Client: The target is a CinA C-terminal domain-containing protein from a Flavobacteriaceae bacterium, possibly just one domain of it.

Target sequence: MINLISVINKIKYQNLTLSVAESCTGGKIASSIVSHEGVSEFFLGGVVSYSVDSKIRILNIGKEKIEKCGAVSSEIAKEMSIGVKNKFESDISVAVTGNVGSKSGDGKSAVGKVFIAINFNDKIDTWEFNFNSDRKTNIESAVSNVFSLLNNIL

The starting minibinder, 67 residues long: MKTVELPNGSKAKVDLELIDENGIKIFVEPTATATDKKGDKYDVYLPKITDLKTGEESYDSVLVKIN

Predicted complex (target, then binder):
């Protein structure tokens, strides 16, 4: 991934650290990062908070907020980015939550809807994506777009 | 090859025209849409990148702002 290589170089040059909170991507963001050498200098780690309970228990997101907003929402993506940034004390955090191709997800969101939050410089940017492919491709697209968005802010 | 505007306002060149195995031109269609926090909308492309040294294939997303 050209975007990922650029992100790695920019983060290292700026002497920043990164953490990730994943849901629908299942650890694929973290896996993509660690496939490159020398990432331990900046990549602190991440959380795969796949269930609603793990978002509450590990990322300290309020139960009533998830019930109100739904787990697939810009607000929960934002809260996931806050939770993982606090847990890892990183300079940058990224969060992804979405429904990549199954109606059995949270039952409330449209299929292919994915939210990405980027928390950097005391500012949280959120993005709403509507993917229109199969589950595998939508997951790969979500991962690729994380690195595209990071590359654009660094 | 086209020049596109990225979400941060910078410009990039993207080759959105491909030739299939039979020599026929094909066009890359967007695979998604995106909306930023300001409400600006984007077409999302997922071009396939092949590393010419290793033959490895990957996808690199390109977001193109919609007028």

Where does it sit?

Consultant: Its fourth strand pairs with a target strand through backbone hydrogen bonds to Thr126, Glu128 and Asn130. Its side chains cover the target's Trp127, Phe129 and Phe131, while its sixth strand meets the target's N-terminus and the helix around Ser144. All structures and binding effects here come from a prediction model, not from laboratory measurement.

Client: The starting design is our baseline. The first trial changes binder Ala34 to Leu and Lys37 to Ala. Ala34 rests on target Phe129, and Lys37, in a loop, forms a salt bridge with target Asp125. Briefly, how does binding change?

Consultant: Predicted binding erodes sharply, and the binder cannot be placed reliably. Leucine may crowd the paired strands, but the two mutations aren't separated.

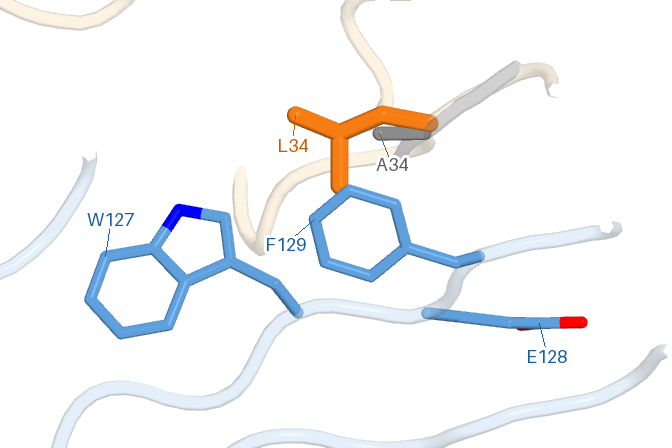
Binder Ala34 to Leu, with the old side chain gray, the new one orange, and target Trp127, Glu128 and Phe129 blue. The close-ups each come from a single predicted structure, whose polar contacts are dashed; the text follows the consensus of the predictions, so the two can differ.

Client: In the binder's sixth strand, Tyr59 bonds through its backbone to target Ser144, and Asp60 hydrogen-bonds to the backbone of target Ile2 and Asn3. What's the effect of Tyr59 to Asn with Asp60 to Tyr?

Consultant: Negative, in the prediction, with an uncertain pose. A carboxylate suits the exposed backbone amides at the start of a helix, so losing it plausibly contributes.

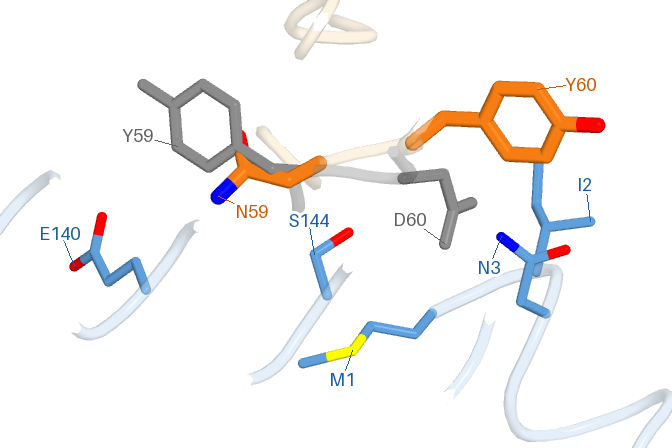
Binder Tyr59 to Asn and Asp60 to Tyr, with target Ile2, Asn3 and Ser144.

Client: What's your verdict on binder Thr31 to Arg with Asp36 to Tyr? Both lie in the pairing strand, Thr31 grazing target Asn130 to Asn132 and Asp36 lying against target Trp127.

Consultant: Very unfavourable; computed binding goes far down. No dependable pose emerges, so I can only suggest that the larger side chains disturb the pairing.

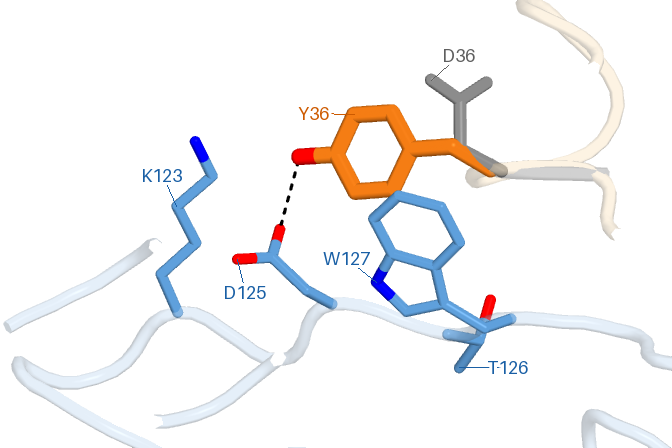
Binder Asp36 to Tyr, beside target Asp125 and Trp127.

Client: Binder Ala34 touches target Phe129, and Tyr42, in the fifth strand, touches target Trp127. What do Ala34 to His and Tyr42 to Phe do?

Consultant: They erode modelled binding severely and leave the contacts unresolved. Bulk at position 34 is again a suspect, though losing the tyrosine hydroxyl could also matter.

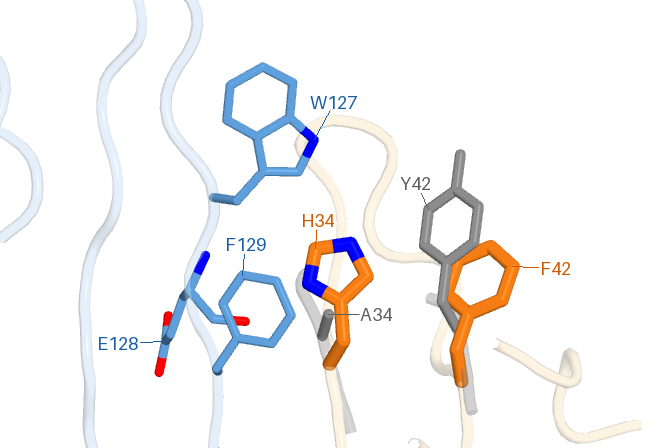
Binder Ala34 to His and Tyr42 to Phe, with target Trp127 and Phe129.

Client: And the effect of binder Thr35 to Asp, Lys37 to Glu and Ser58 to Arg? Thr35 pairs with target Glu128, Lys37 bridges to target Asp125, and Ser58 brushes target Met1.

Consultant: Strongly negative, as predicted, with no clear placement. Threonine favours strands, whereas aspartate suits them poorly and might repel target Glu128. That is only one candidate among the three mutations.

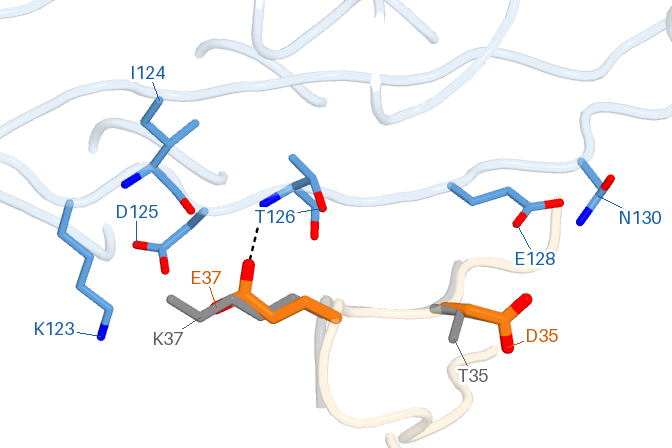
Binder Thr35 to Asp and Lys37 to Glu, with target Lys123, Asp125 and Glu128.

Client: How would you judge binder Leu6 to Glu with Asp60 to Ala? Leu6, in the first strand, has no lasting target contact, while Asp60 holds the target's N-terminus.

Consultant: Unfavourable; expected binding goes down. Ala60 loses the N-terminal contacts and only skims target Ser144, to which binder Ser61 gains a backbone hydrogen bond. The missing carboxylate is a likely cause, although Glu6 could affect the binder's fold.

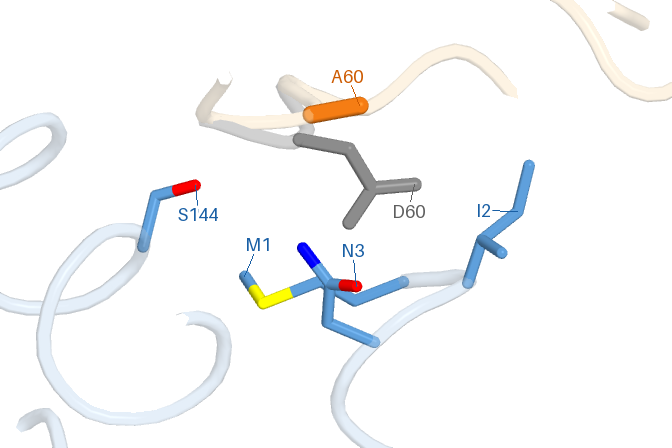
Binder Asp60 to Ala, with target Met1, Ile2, Asn3 and Ser144.

Client: Take binder Thr31 to Lys, Asp36 to Ser and Leu63 to Ile. Thr31 lies near target Phe131, Asp36 meets target Trp127, and sixth-strand Leu63 contacts both that ring and target Phe129. How does binding respond?

Consultant: It is predicted to fall steeply, and the pose is unreliable. Isoleucine branches closer to the backbone than leucine and may fit those rings poorly, but its share is unknown.

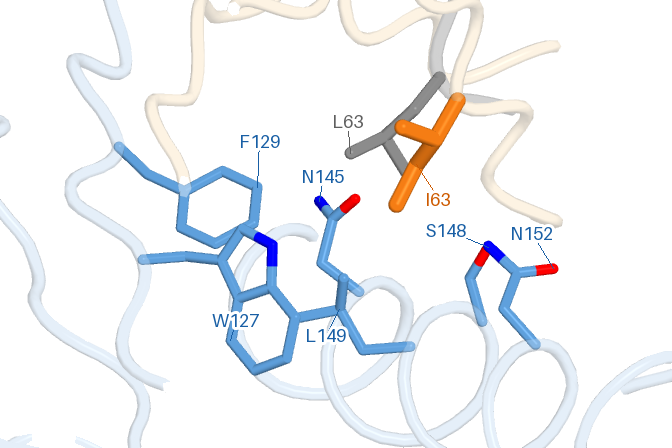
Binder Leu63 to Ile, among target Trp127, Phe129 and Leu149.

Client: What's the effect of binder Ala34 to Val, Tyr42 to Arg and Tyr59 to Asp? The old residues contact target Phe129, Trp127 and Ser144, respectively.

Consultant: Heavily negative in the model, which settles on no trustworthy arrangement. Enlarging residue 34 and swapping a ring for a charged chain may both spoil the fit over the target's aromatic patch.

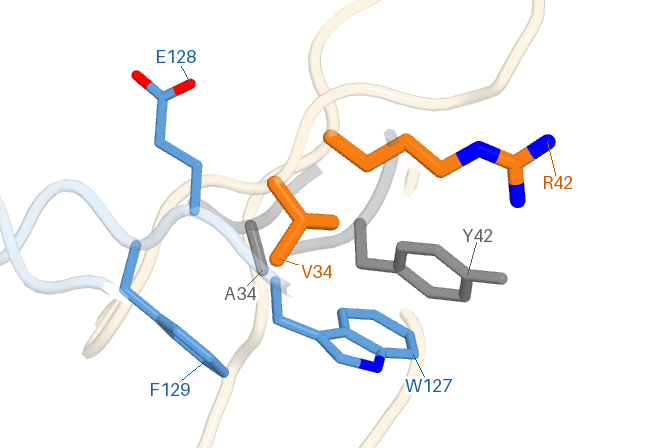
Binder Ala34 to Val and Tyr42 to Arg, laid onto the earlier design's pose beside target Trp127 and Phe129.

Client: Your verdict on binder Leu6 to Trp, Pro7 to Val and Asp60 to Gly? Only Asp60 consistently touches the target, at Met1, Ile2 and Asn3.

Consultant: Unfavourable; predicted binding drops, and the placement is doubtful. Glycine has no side chain to accept those hydrogen bonds, which fits the earlier replacements of Asp60 without proving the cause.

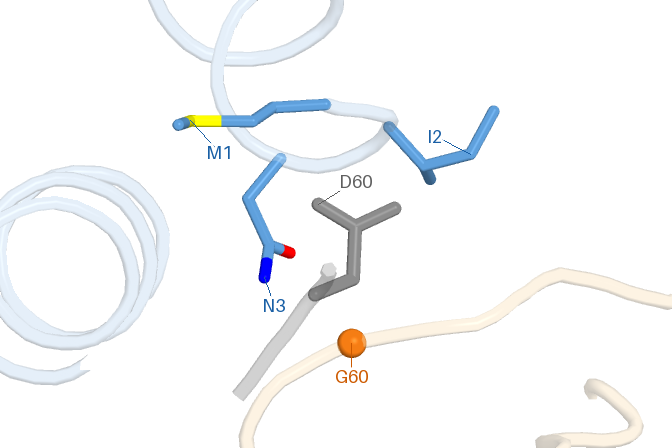
Binder Asp60 to Gly, beside target Met1, Ile2 and Asn3.

Client: Now binder Pro7 to Gly, Pro30 to Gln and Lys37 to Asp. Neither proline keeps a target contact, and Lys37 bridges to target Asp125 while lying near target Lys123. How does binding change?

Consultant: Predicted binding gets a large boost, and this becomes the baseline. Asp37 keeps the backbone pairing with target Thr126 and adds a hydrogen bond to that residue's backbone. Gly7 brushes target Ile2, and Gln30 brushes target Asn132. Binder Asn8 now meets Ile2 and Tyr59 meets target Glu140, while Ile49 eases off Ile2, and Tyr42 and Leu63 off target Trp127.

The salt bridge is evidently dispensable here, since Asp37 even sits near the like charge of Asp125. The added bond may help, as may removing a proline from the pairing strand, but no single mutation can take the credit.

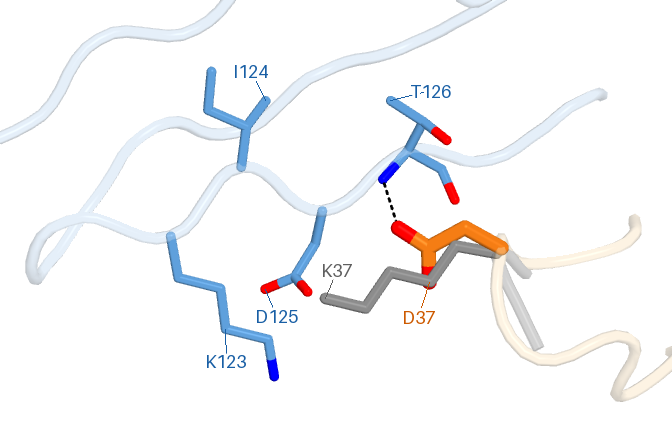
Binder Lys37 to Asp, with target Lys123, Asp125 and Thr126.

Client: On that baseline, what's the effect of binder Asp36 to Asn with Pro47 to Leu? Asp36 leans on target Trp127, and fifth-strand Pro47 has no regular target partner.

Consultant: Positive, by prediction, so both join the baseline. Asn36 stays on Trp127, and Leu47 gains no partner. Binder Gln30 now hydrogen-bonds to target Ser133 and Asn138 and touches Thr137, while binder Thr31 loses its backbone pairing with target Asn132. Less negative charge beside Asp37, or a more regular fifth strand, might explain the gain.

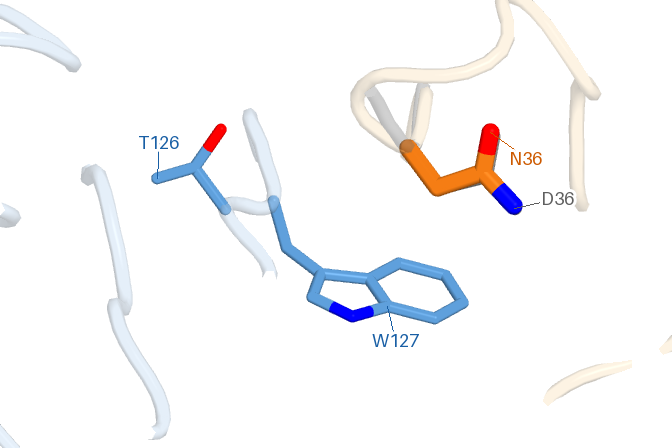
Binder Asp36 to Asn, beside target Thr126 and Trp127.

Client: What verdict goes to binder Ala32 to Ser, Tyr59 to Leu and Asp60 to Tyr? The old residues sit against the target's Phe131, Glu140 and N-terminus, respectively.

Consultant: Very unfavourable; modelled binding falls a long way. Ser32 keeps Phe131 and bonds to the backbone of target Asn130, and Leu59 keeps Glu140. Tyr60 touches target Ile2 and Asn3 without hydrogen-bonding to them, a plausible cost. Binder Gln30 also loses its new contacts.

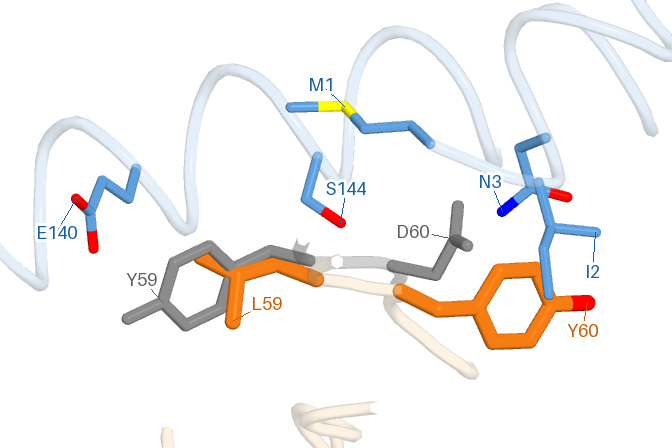
Binder Tyr59 to Leu and Asp60 to Tyr, with target Ile2, Asn3 and Glu140.

Client: Binder Asn8, in a loop, rests on target Ile2, which fifth-strand Ile49 only just reaches. What do Asn8 to Gln and Ile49 to Ser do?

Consultant: They leave predicted binding about as is, and the baseline stays. Neither new residue holds the target, so those contacts look secondary. Binder Gln30's contacts with target Ser133, Thr137 and Asn138 also go, as Thr31 regains its pairing. Their loss alone therefore seems unlikely to explain a large drop.

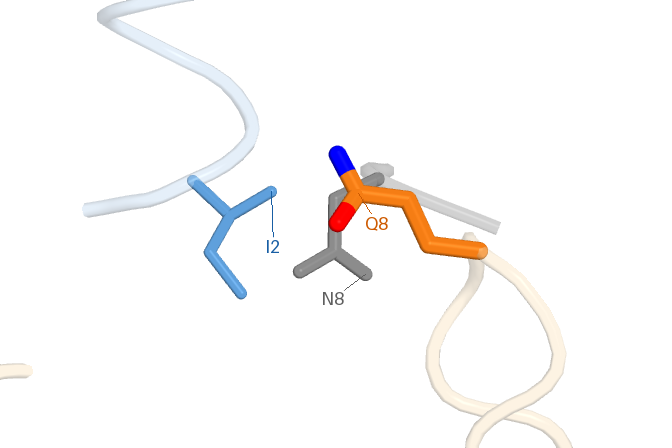
Binder Asn8 to Gln, near target Ile2.

Client: What's the effect of binder Asn8 to Asp, Ala34 to Leu and Asp60 to Glu? They currently touch the target's Ile2, Phe129 and N-terminus, in that order.

Consultant: Strongly negative, as computed. Asp8 lets go of Ile2, Leu34 contacts target Trp127 and Phe129, and Glu60 still hydrogen-bonds to the N-terminus. Binder Glu29 and Thr31 gain hydrogen bonds as Gln30 loses its own. Leucine may be shifting the strand, as every enlargement of Ala34 accompanies a large drop, but the contacts alone don't explain this.

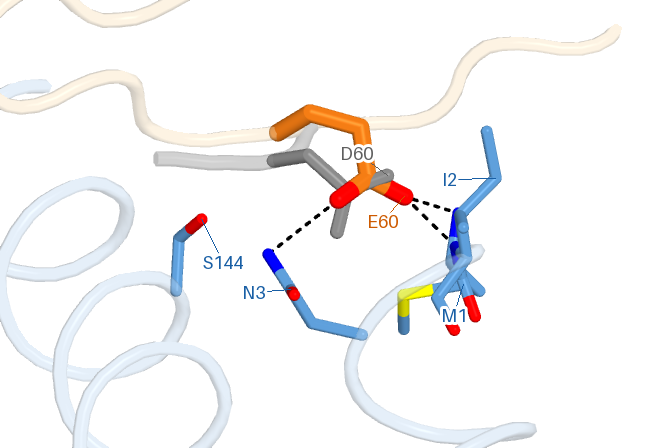
Binder Asp60 to Glu, with target Met1, Ile2 and Asn3.

Client: How do you judge binder Asn36 to His, Tyr59 to Ser and Asp60 to Tyr? Their present partners are the target's Trp127, Glu140 and N-terminus.

Consultant: Very unfavourable; expected binding drops sharply. His36 keeps Trp127 and bonds to target Asp125, and binder Asp37 gains a bond to target Thr126. However, Ser59 leaves Glu140, Tyr60 merely rests on target Ile2, and Gln30's contacts go. The sixth strand's losses probably outweigh the additions.

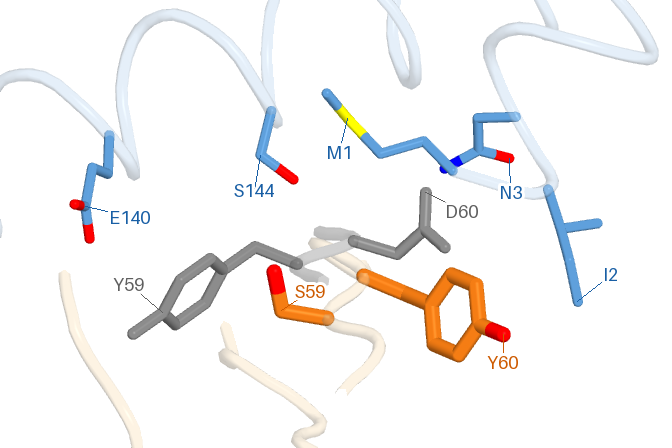
Binder Tyr59 to Ser and Asp60 to Tyr, with target Ile2, Glu140 and Ser144.

Client: How does binding change with binder Thr31 to Asp and Asp60 to Tyr? Thr31's backbone bonds to target Asn132, and Asp60 bonds to the backbone of target Ile2 and Asn3.

Consultant: It erodes in the prediction. Asp31 pairs with Asn132 and bonds to target Ser141, while Gln30's contacts lapse. Tyr60 again touches Ile2 and Asn3 without hydrogen bonds, suggesting that a ring cannot stand in for the carboxylate.

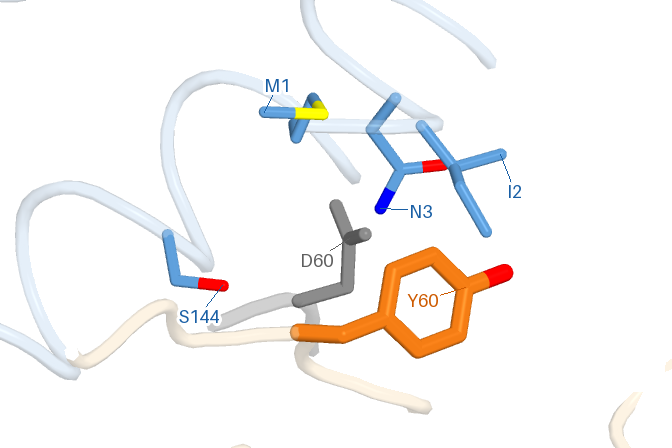
Binder Asp60 to Tyr, beside target Met1, Ile2 and Asn3.

Client: And the effect of binder Gly7 to Pro, Thr31 to Val and Asp60 to Glu? Gly7 skims target Ile2, Asn3 and Asn151, Thr31 bonds to target Asn132, and Asp60 holds the N-terminus.

Consultant: Neutral; predicted binding is roughly flat, so the baseline stays. Pro7 rests on Ile2, Val31 touches target Phe131 and pairs with Asn132, and Gln30's contacts go. Glu60 bonds to Asn3 and the backbone of Ile2, so a longer acid can apparently do aspartate's job.

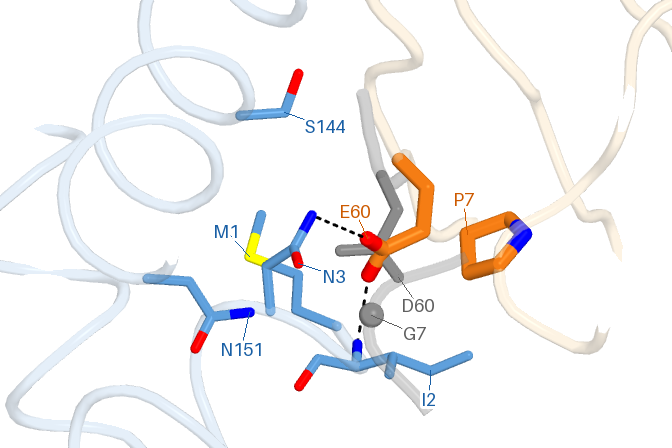
Binder Gly7 to Pro and Asp60 to Glu, with target Ile2, Asn3 and Asn151.

Client: Which design is best overall?

Consultant: The one carrying Pro7 to Gly, Pro30 to Gln, Asp36 to Asn, Lys37 to Asp and Pro47 to Leu. It is predicted to bind far better than the start, with a confidently modelled interface.

Its sequence: MKTVELGNGSKAKVDLELIDENGIKIFVEQTATATNDKGDKYDVYLLKITDLKTGEESYDSVLVKIN

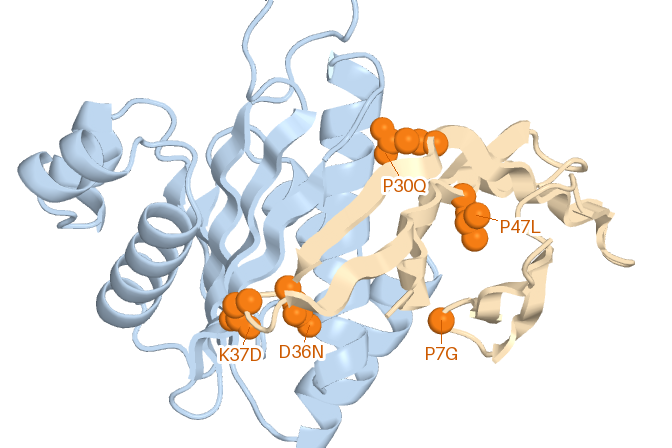
The whole final complex, with the target pale blue, the binder pale orange, and side chains that differ from the start as orange spheres.

Client: So what does this target want from a binder?

Consultant: The predictions favour a strand pairing through binder Thr33, Thr35 and Asp37 with target Asn130, Glu128 and Thr126. Small Ala32 and Ala34 lie against target Phe131 and Phe129, while binder Asn36, Tyr42, Val44 and Leu63 complete a mostly hydrophobic cover over target Trp127 and Phe129.

They also favour an acid at binder position 60 for the target's N-terminus, flanked by Tyr59 against target Glu140 and a small, polar Ser61 bonding to target Ser144 and Asn145. Gln30, Asn36 and Asp37 accompany the gains, as does removing prolines, though none is tested alone.

They argue against enlarging Ala34, removing the acid at 60, or assuming that extra contacts mean a better design. Since every trial combines mutations, each preference remains an inference.